Interviewer: The target is the energy transducer TonB from Campylobacter: MTKSSSENSSLKSGENSSNIVYLKSNDELFIKIKNEIIKNVIYPKVAKRLGYQGVVKVEFILDKNGLKSYGLKSESSFNSLNEAAIQALKKASSNFPNVDKEYQISLDIAFKIK

The starting antibody Fv, numbered sequentially along its heavy (HC) and light (LC) chains, is: VH: EVQLQQSGPELVKPGASVKMSCKASGYSFKFYLMHWVKQKPGQGLEWIGYIFAYDDETKYNEKFKGKATLTSDKSSSTAYMELSSLTSEDSAVYYCARGILLEYWGQGTLVTVSA VL: DIVMTQSPATLSVTPGDRVSLSCRASQSKNVNPHWYRQKSHESPRLLIKYVSTRASGIPSRFSGSGSGSDFTLSINSVEPEDVGVYYCQNNRAYKITFGSGTKLEIK

Backbone model:
């Protein structure tokens, strides 16, 4: 299963007191978050068998109290892939790095059959 | 093709309640946040809150707690806002808007509170 | 709460002018605001997200910049269709706050 990270960005701050931060695709925090989400993606068996492919973009806010506002920013044509993306984000959030700032993050979850 | 179609204008008396709707089409309603925003005539925009239809989570601007109640119906792809104990200060256009960045907006619902 | 102060309140310009609209946050710890335009009798439209990224379908004459508590929306050659009220917006601590607005009009 191949997944892609999106340059569709997060908020970043360079200050120790900043509240909302973009994360660039090569930022260490963004990479950790992306990797945690990707390892929790489950390609739905029926969707894979039927050849459903697509990209789902998720968006969310992460702060010192964990995952906050979340949802899709854009969806695939297939409800099962959209659901899988949301479930991957929710499951991954228990293992996100602890943070002391508020981050707005978006990223692509790709469902592709090799 | 994302469309948010809001219910028509309301003329109501002080002390009453009003419930307005925002019907979504062109996308899978339950996966996106729906915000509500107030605009009094000739004035700026004021955020009321959001609902996430996936799990019905709501968040309110403190100013609107007790004033606004946000609900949704996934089967009709419709978000609702109810305003209670209306006063002249509640006369405004009310918008629904989709997504964390409020990227898609409905056309607005005019509420006029008059004695 | 964070207050977003926009200036000027009204800006009268000639088509072709380069203009800058200011948005200042009330605290030194601050956000990466978004910008919206509302034409008369229309709903707002997202123009710029995260300080400087144009939203889909927004002409290249619009750009955003700034950092800290001071942010700017620039229009490098105003067109008559750009008339409207411009709002900056932040999303701090799960609360969305809009600026007071700048009305752009043609002389």
């Amino acid at each position: 299963m191949t997944k892609s990270s999106s340059e569709n960005s997060s908020l970043k701050s360079g200050e120790n007191s900043s509240n909302i931060v973009y994360l660039k695709s090569n930022d260490e925090l963004f990479i950790k978050i992306k990797n945690e989400i990707i390892k929790n993606v489950i390609y739905p068996k029926v969707a894979k068998r039927l050849g459903y492919q697509g990209v789902v973009k998720v968006e969310f806010i992460l702060d010192k109290n964990g995952l906050k506002s979340y949802g899709l920013k854009s969806e695939s044509s297939f409800n099962s892939l959209n659901e899988a993306a949301i479930q991957a984000l929710k499951k991954a959030s228990s293992n996100f790095p602890n943070v002391d700032k508020e981050y707005q993050i978006s990223l692509d979850i790709a469902f592709k059959i090799k | 093709e994302v469309q948010l179609q809001q219910s028509g204008p309301e003329l109501v008396k002080p002390g009453a309640s009003v419930k307005m709707s925002c019907k979504a089409s062109g996308y899978s309603f339950k996966f996106y946040l729906m915000h509500w925003v107030k605009q009094k005539p000739g004035q700026g925009l004021e955020w009321i809150g959001y609902i996430f239809a996936y799990d019905d989570e709501t968040k309110y601007n403190e100013k609107f707690k007790g004033k606004a109640t946000l609900t949704s119906d996934k089967s009709s792809s419709t978000a609702y806002m109810e305003l209670s104990s209306l006063t002249s200060e509640d006369s405004a256009v009310y918008y629904c808007a989709r997504g964390i960045l409020l990227e898609y907006w409905g056309q607005g619902t005019l509420v006029t509170v008059s004695a | 709460d964070i207050v977003m102060t926009q200036s000027p309140a009204t800006l009268s310009v000639t088509p072709g002018d380069r203009v800058s609209l200011s948005c200042r946050a009330s605290q030194s710890k601050n956000v990466n605001p978004h910008w919206y335009r509302q034409k008369s009798h229309e709903s707002p439209r997202l123009l710029i997200k995260y300080v400087s990224t144009r939203a889909s379908g927004i002409p290249s004459r619009f750009s955003g910049s700034g950092s800290g508590s001071d942010f700017t929306l620039s229009i490098n050659s105003v067109e008559p269709e750009d008339v409207g009220v411009y709002y900056c917006q932040n999303n701090r601590a799960y609360k969305i706050t809009f600026g007071s607005g700048t009305k752009l009009e043609i002389k």

Designer: Every structure and outcome here is predicted, with no measured binding behind it.

Interviewer: LC Arg92, in CDR-L3, only grazes target Glu102. What does R92E do to complex formation?

Designer: It is predicted to be strongly disfavoured. The new glutamate also just grazes Glu102, so like charges may repel.

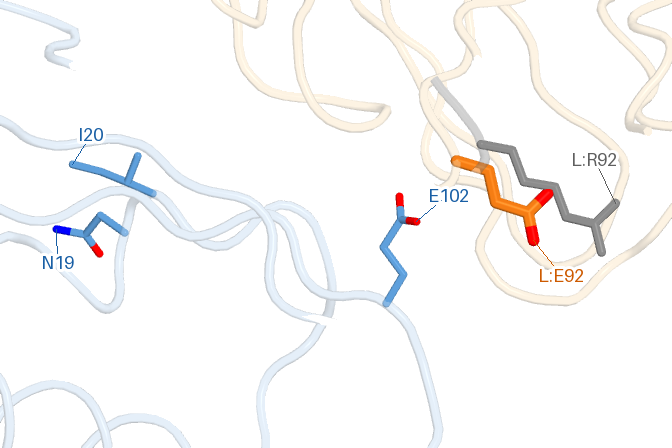
LC R92E near target Asn19, Ile20 and Glu102, with the old side chain gray, the new one orange and target residues blue. Each close-up shows one of several predicted models, with close polar atoms joined by dashes; a bond that most other predictions lack is treated as absent in the text.

Interviewer: HC Phe31, in CDR-H1, hydrogen-bonds backbone to backbone with target Leu72 and packs against it and helix residues Asn79, Asn82, Glu83 and Ile86. Would F31L be preferred over the reference, our best design so far?

Designer: No, the reference is predicted to bind far better. The variant has no reliable pose; leucine may be too small to span strand and helix.

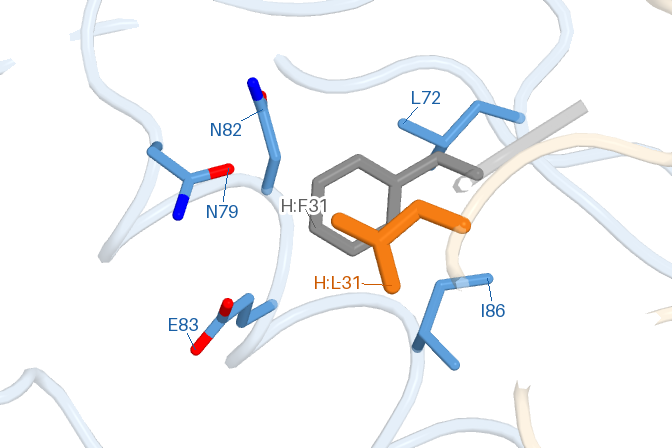
HC F31L with target Leu72, Asn79 and Ile86.

Interviewer: HC Lys30 forms a salt bridge with target Glu83. Does K30N enhance binding?

Designer: No, predicted binding falls sharply. Asparagine makes no lasting contact, probably being too short and lacking the charge. A new hydrogen bond from LC Tyr50 to target Glu59 does not compensate.

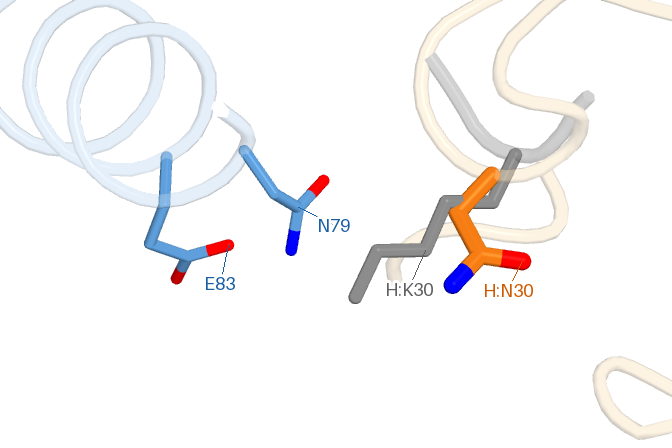
HC K30N with target Asn79 and Glu83.

Interviewer: HC Phe52, in CDR-H2, lies against target Tyr70 and Gly71. Would F52L outcompete the reference?

Designer: No, it is expected to lose badly, and its placement is uncertain. Glycine leaves the strand's backbone exposed, which may suit a flat ring better.

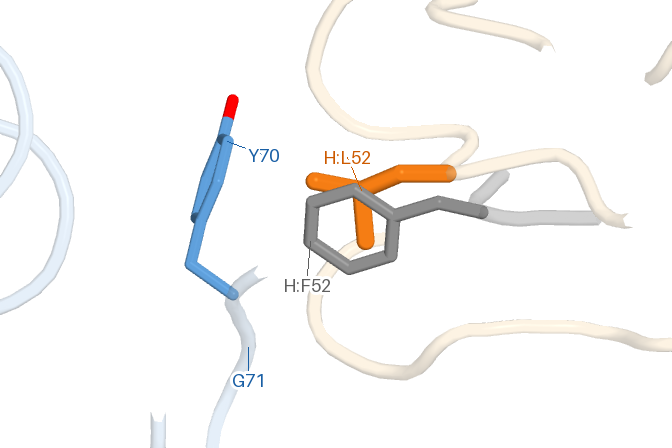
HC F52L with target Tyr70 and Gly71.

Interviewer: HC Ser28, in CDR-H1, hydrogen-bonds to target loop residue Glu75 through backbone and side chain. What is the prediction for S28T?

Designer: Complex formation is predicted to be favoured, making this the reference. Threonine keeps both bonds, and its branching may steady the loop. The pose shifts: HC Tyr50 packs against target Ser69 and HC Asp55 bonds to target Tyr70, though HC Glu103 nears the like-charged target Glu59.

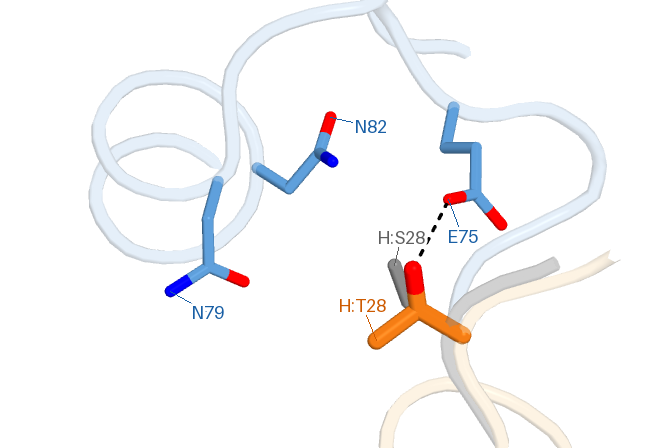
HC S28T with target Glu75, Asn79 and Asn82.

Interviewer: Back to HC Phe52, over target Tyr70 and Gly71. Would F52I be preferred?

Designer: No, the reference binds far better in the prediction. Isoleucine touches Tyr70 but loses Gly71. The binder shifts, and HC Tyr54 and Asp55 reach target Lys90, apparently without replacing what the ring provides.

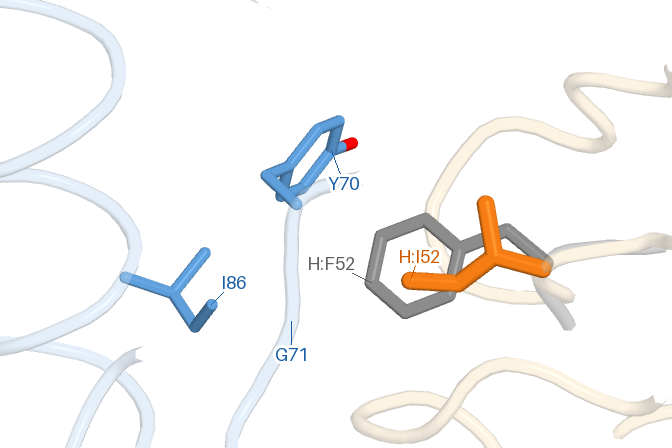
HC F52I with target Tyr70, Gly71 and Ile86.

Interviewer: LC Asn91, in CDR-L3, has a backbone hydrogen bond with target Gln104. Does N91Q enhance binding?

Designer: Yes, predicted binding improves, and the mutation is carried forward. Glutamine packs against target Ile61 instead. Reaching that hydrophobic strand residue seems to outweigh losing the bond and the packing of HC Tyr50 against target Ser69.

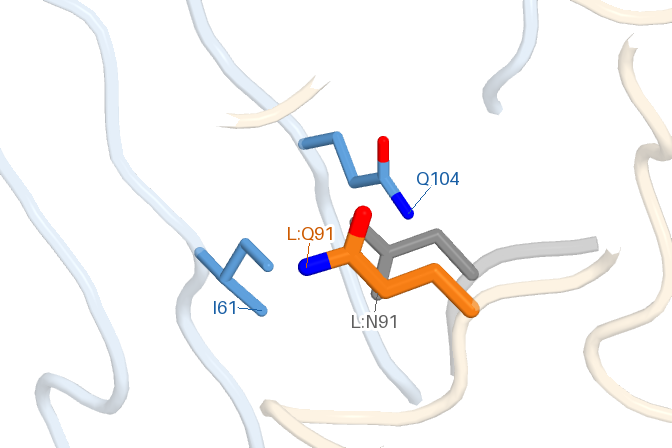
LC N91Q with target Ile61 and Gln104.

Interviewer: HC Phe31 still spans target Leu72 and the helix. Would F31L outcompete this newer reference?

Designer: No, it is expected to lose by a wide margin. Leucine keeps the backbone bond but misses target Asn79, while HC Tyr54 loses target Glu83 and HC Tyr50 its bond to target Ser69. Despite some gains nearby, the smaller side chain seems to unsettle its neighbours.

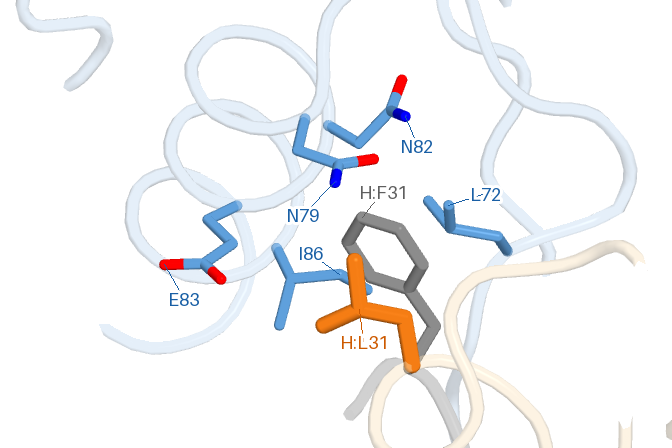
HC F31L with target Leu72, Asn82 and Glu83.

Interviewer: HC Leu102, in CDR-H3, has no persistent target contact. How does L102E affect complex formation?

Designer: It is predicted to be heavily disfavoured. Glutamate makes no contact either, but HC Ile100 loses its backbone bond to target Glu59 and picks up target Tyr70. The leucine may support the loop's shape.

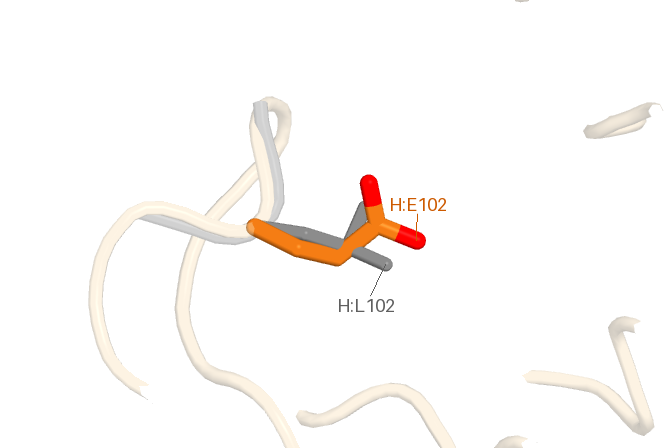
HC L102E, with the old binder laid onto the new pose and no target residue close enough to draw.

Interviewer: LC Tyr94, in CDR-L3, just brushes target Ser69. Would Y94N be preferred?

Designer: No, neither is predicted to bind better, so tyrosine stays. Asparagine rests against target Lys68, and the ring appears dispensable here.

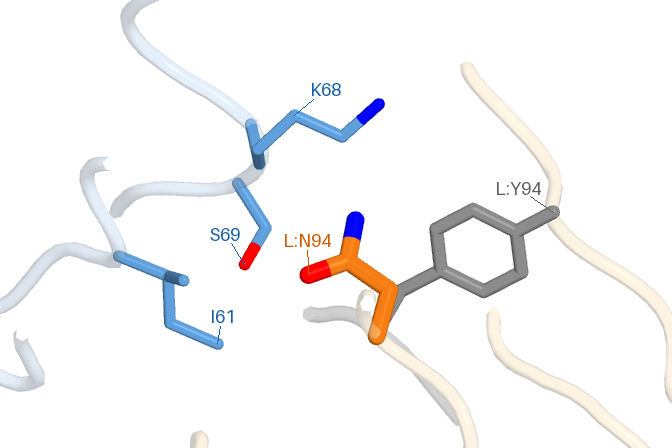
LC Y94N with target Ile61, Lys68 and Ser69, the old binder laid onto the new pose.

Interviewer: HC Phe52 still covers target Tyr70 and Gly71. Does F52I enhance binding now that LC Gln91 is present?

Designer: No, it reduces predicted binding, though less severely than before. Again Gly71 contact disappears, and a salt bridge from HC Asp55 to target Lys90 is not enough.

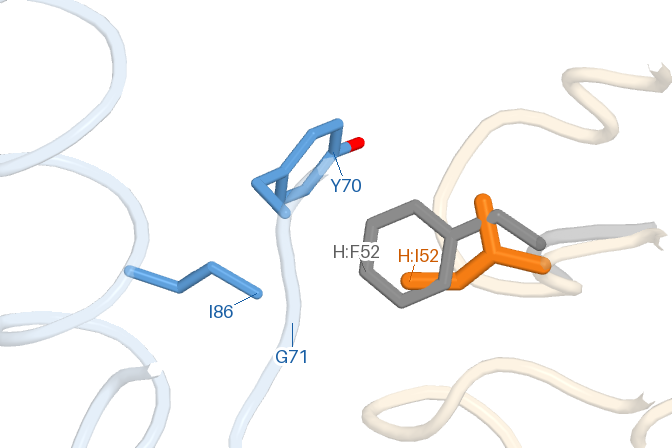
HC F52I with target Tyr70, Gly71 and Ile86.

Interviewer: Would HC F52Y, at that same site, outcompete the reference?

Designer: No, it is expected to lose heavily. Tyrosine retains both target Tyr70 and Gly71, so the contacts don't explain this. Perhaps the hydroxyl is poorly accommodated.

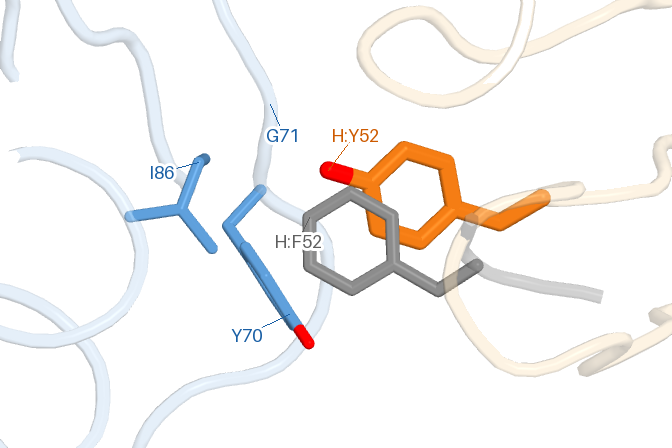
HC F52Y with target Tyr70, Gly71 and Ile86.

Interviewer: Next is HC Y50F+D55Q+I100R with LC R92L. HC Tyr50 and Asp55 hydrogen-bond to target Ser69 and Tyr70, respectively. HC Ile100 contacts target Glu59 and Ile61, and LC Arg92 skims target Glu102. What is predicted?

Designer: Complex formation is predicted to be strongly disfavoured, and no dependable pose emerges. Removing a hydroxyl and putting charge beside Ile61 could both hurt, but no mutation can be singled out.

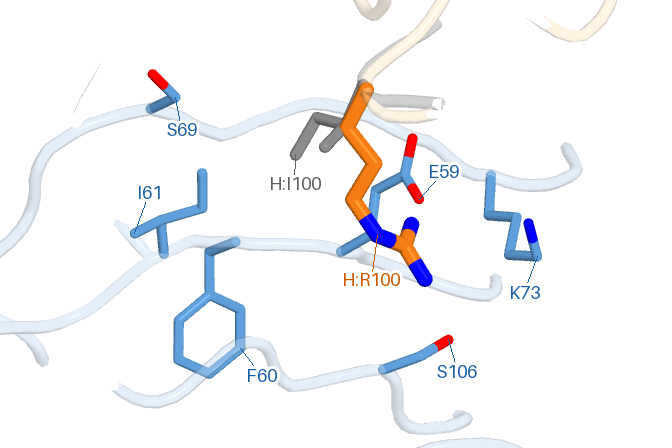
HC I100R with target Glu59, Ile61 and Lys73, the variant laid onto the earlier design's pose.

Interviewer: Consider HC Y32F+I100Y with LC Y50S+R92H. HC Tyr32 lies along target Leu72, Lys73 and Glu75, bonding twice to Glu75. LC Tyr50 touches target Tyr22 and bonds to Gln104; the other two sit as before. Would this be preferred?

Designer: No, the reference is predicted to bind much better. HC Tyr100 and LC His92 gain hydrogen bonds to target Gln104 and Glu102. However, HC Phe32 loses both Glu75 bonds, LC Ser50 loses contact, and the pose shifts, breaking the salt bridge from HC Glu103 to target Lys73. Together, the losses probably dominate.

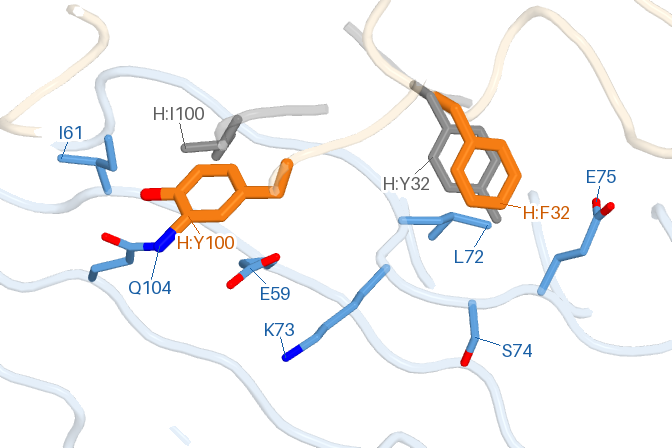
HC I100Y+Y32F with target Glu59, Ile61, Glu75 and Gln104.

Interviewer: Does HC F52V, replacing the ring over target Tyr70 and Gly71, enhance binding?

Designer: No, modelled binding drops. Valine reaches only Tyr70, and the binder shifts, adding contacts from HC Leu33 and Tyr50 to target Ser69. Like isoleucine, it seems unable to cover Gly71.

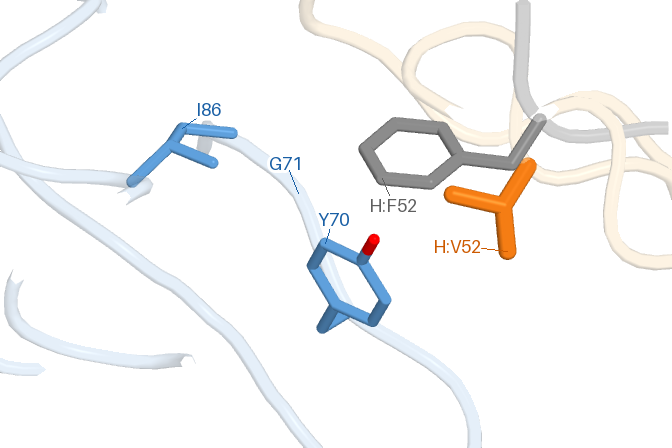
HC F52V with target Tyr70, Gly71 and Ile86.

Interviewer: Now HC L33R+Y54I+E103V with LC Y50E. HC Leu33 brushes target Ser69 and Tyr70, while HC Tyr54 bonds to target Glu83 and Gln87 and packs against Ile86. HC Glu103 pairs with target Lys73, and LC Tyr50 meets target Tyr22 and Gln104. Would this outcompete the reference?

Designer: No, it is expected to lose badly, with no trustworthy pose. Two rings and a salt-bridging residue go at once, so the cause may be shared.

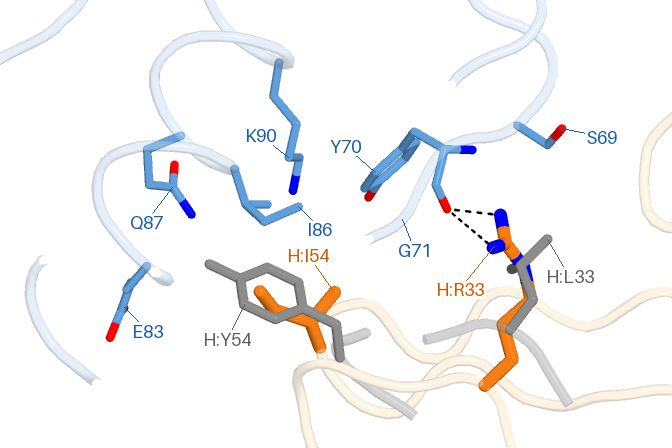
HC Y54I+L33R with target Tyr70, Glu83, Ile86 and Gln87.

Interviewer: Take HC Y54F+I100L with LC N32T+Y50R. HC Tyr54 meets the target helix and HC Ile100 target Glu59 and Ile61. LC Asn32 and Tyr50 both touch target Tyr22, with Tyr50 also bonding to Gln104. What happens to complex formation?

Designer: It is predicted to be favoured, and all four mutations enter the reference. HC Phe54 packs against target Glu83, Ile86 and Gln87 without hydrogen bonds. HC Leu100 keeps the backbone bond to target Glu59 and adds Phe60 and Ser69. LC Thr32 bonds to the backbone of target Asn19, and LC Arg50 retains Tyr22 only. HC Asp55 loses its bond to target Tyr70. Broader packing may explain the gain, but no mutation is isolated.

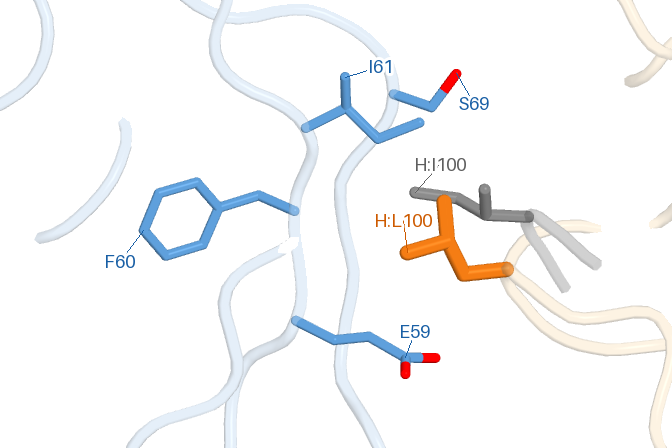
HC I100L with target Glu59, Phe60, Ile61 and Ser69.

Interviewer: In that design, HC Tyr50 bonds to target Ser69, HC Asp55 pairs with target Lys90, HC Leu100 covers target Glu59 to Ile61, and LC Tyr94 touches target Lys68. Would HC Y50F+D55N+L100F with LC Y94F be preferred?

Designer: No, the reference is predicted to bind better. The pose shifts, HC Phe50 hardly reaches Ser69, and HC Asn55 swaps the salt bridge for a hydrogen bond to target Tyr70. HC Phe100 loses the backbone bond to Glu59, LC Phe94 disengages, and LC Gln91 leaves Ile61. These losses probably add up.

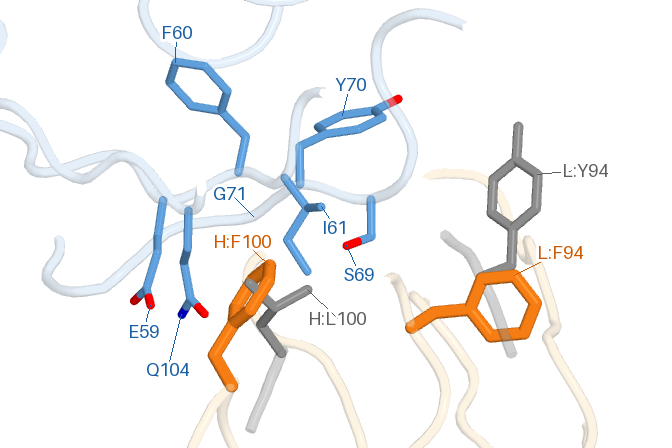
HC L100F and LC Y94F with target Glu59, Ile61, Ser69 and Tyr70.

Interviewer: Which design is best overall?

Designer: HC S28T+Y54F+I100L with LC N32T+Y50R+N91Q, which has a confidently modelled interface and is predicted to bind far better than the start: VH: EVQLQQSGPELVKPGASVKMSCKASGYTFKFYLMHWVKQKPGQGLEWIGYIFAFDDETKYNEKFKGKATLTSDKSSSTAYMELSSLTSEDSAVYYCARGLLLEYWGQGTLVTVSA VL: DIVMTQSPATLSVTPGDRVSLSCRASQSKNVTPHWYRQKSHESPRLLIKRVSTRASGIPSRFSGSGSGSDFTLSINSVEPEDVGVYYCQNQRAYKITFGSGTKLEIK

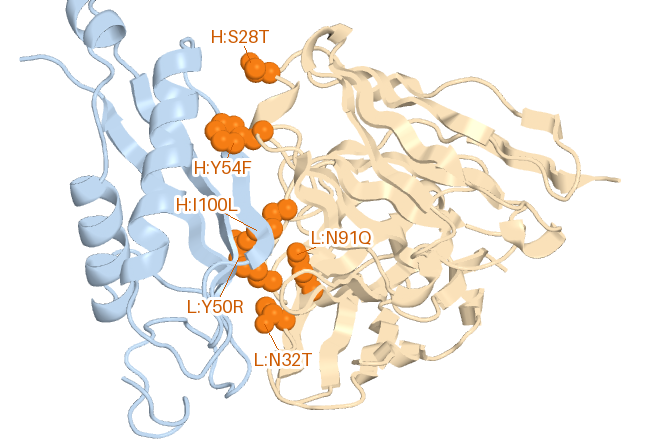
The final complex, target pale blue and binder pale orange, with side chains that differ from the start as orange spheres.

Interviewer: What does this target want from a binder?

Designer: The predictions favour phenylalanine at HC 31, between target Leu72 and the helix, and at HC 52, over target Tyr70 and Gly71. They favour HC Lys30 opposite target Glu83, HC Thr28 at target Glu75, and LC Gln91 against target Ile61.

Combined mutations give less certain support for HC Tyr32 and Tyr50 as hydrogen-bonding partners, HC Glu103 opposite target Lys73, a ring at HC 54 and leucine at HC 100. LC 94 tolerates asparagine.

The predictions argue against aliphatic replacements for HC Phe31 or Phe52, a hydroxyl on Phe52, and glutamate at LC 92 or HC 102, even though those last two positions have little or no target contact.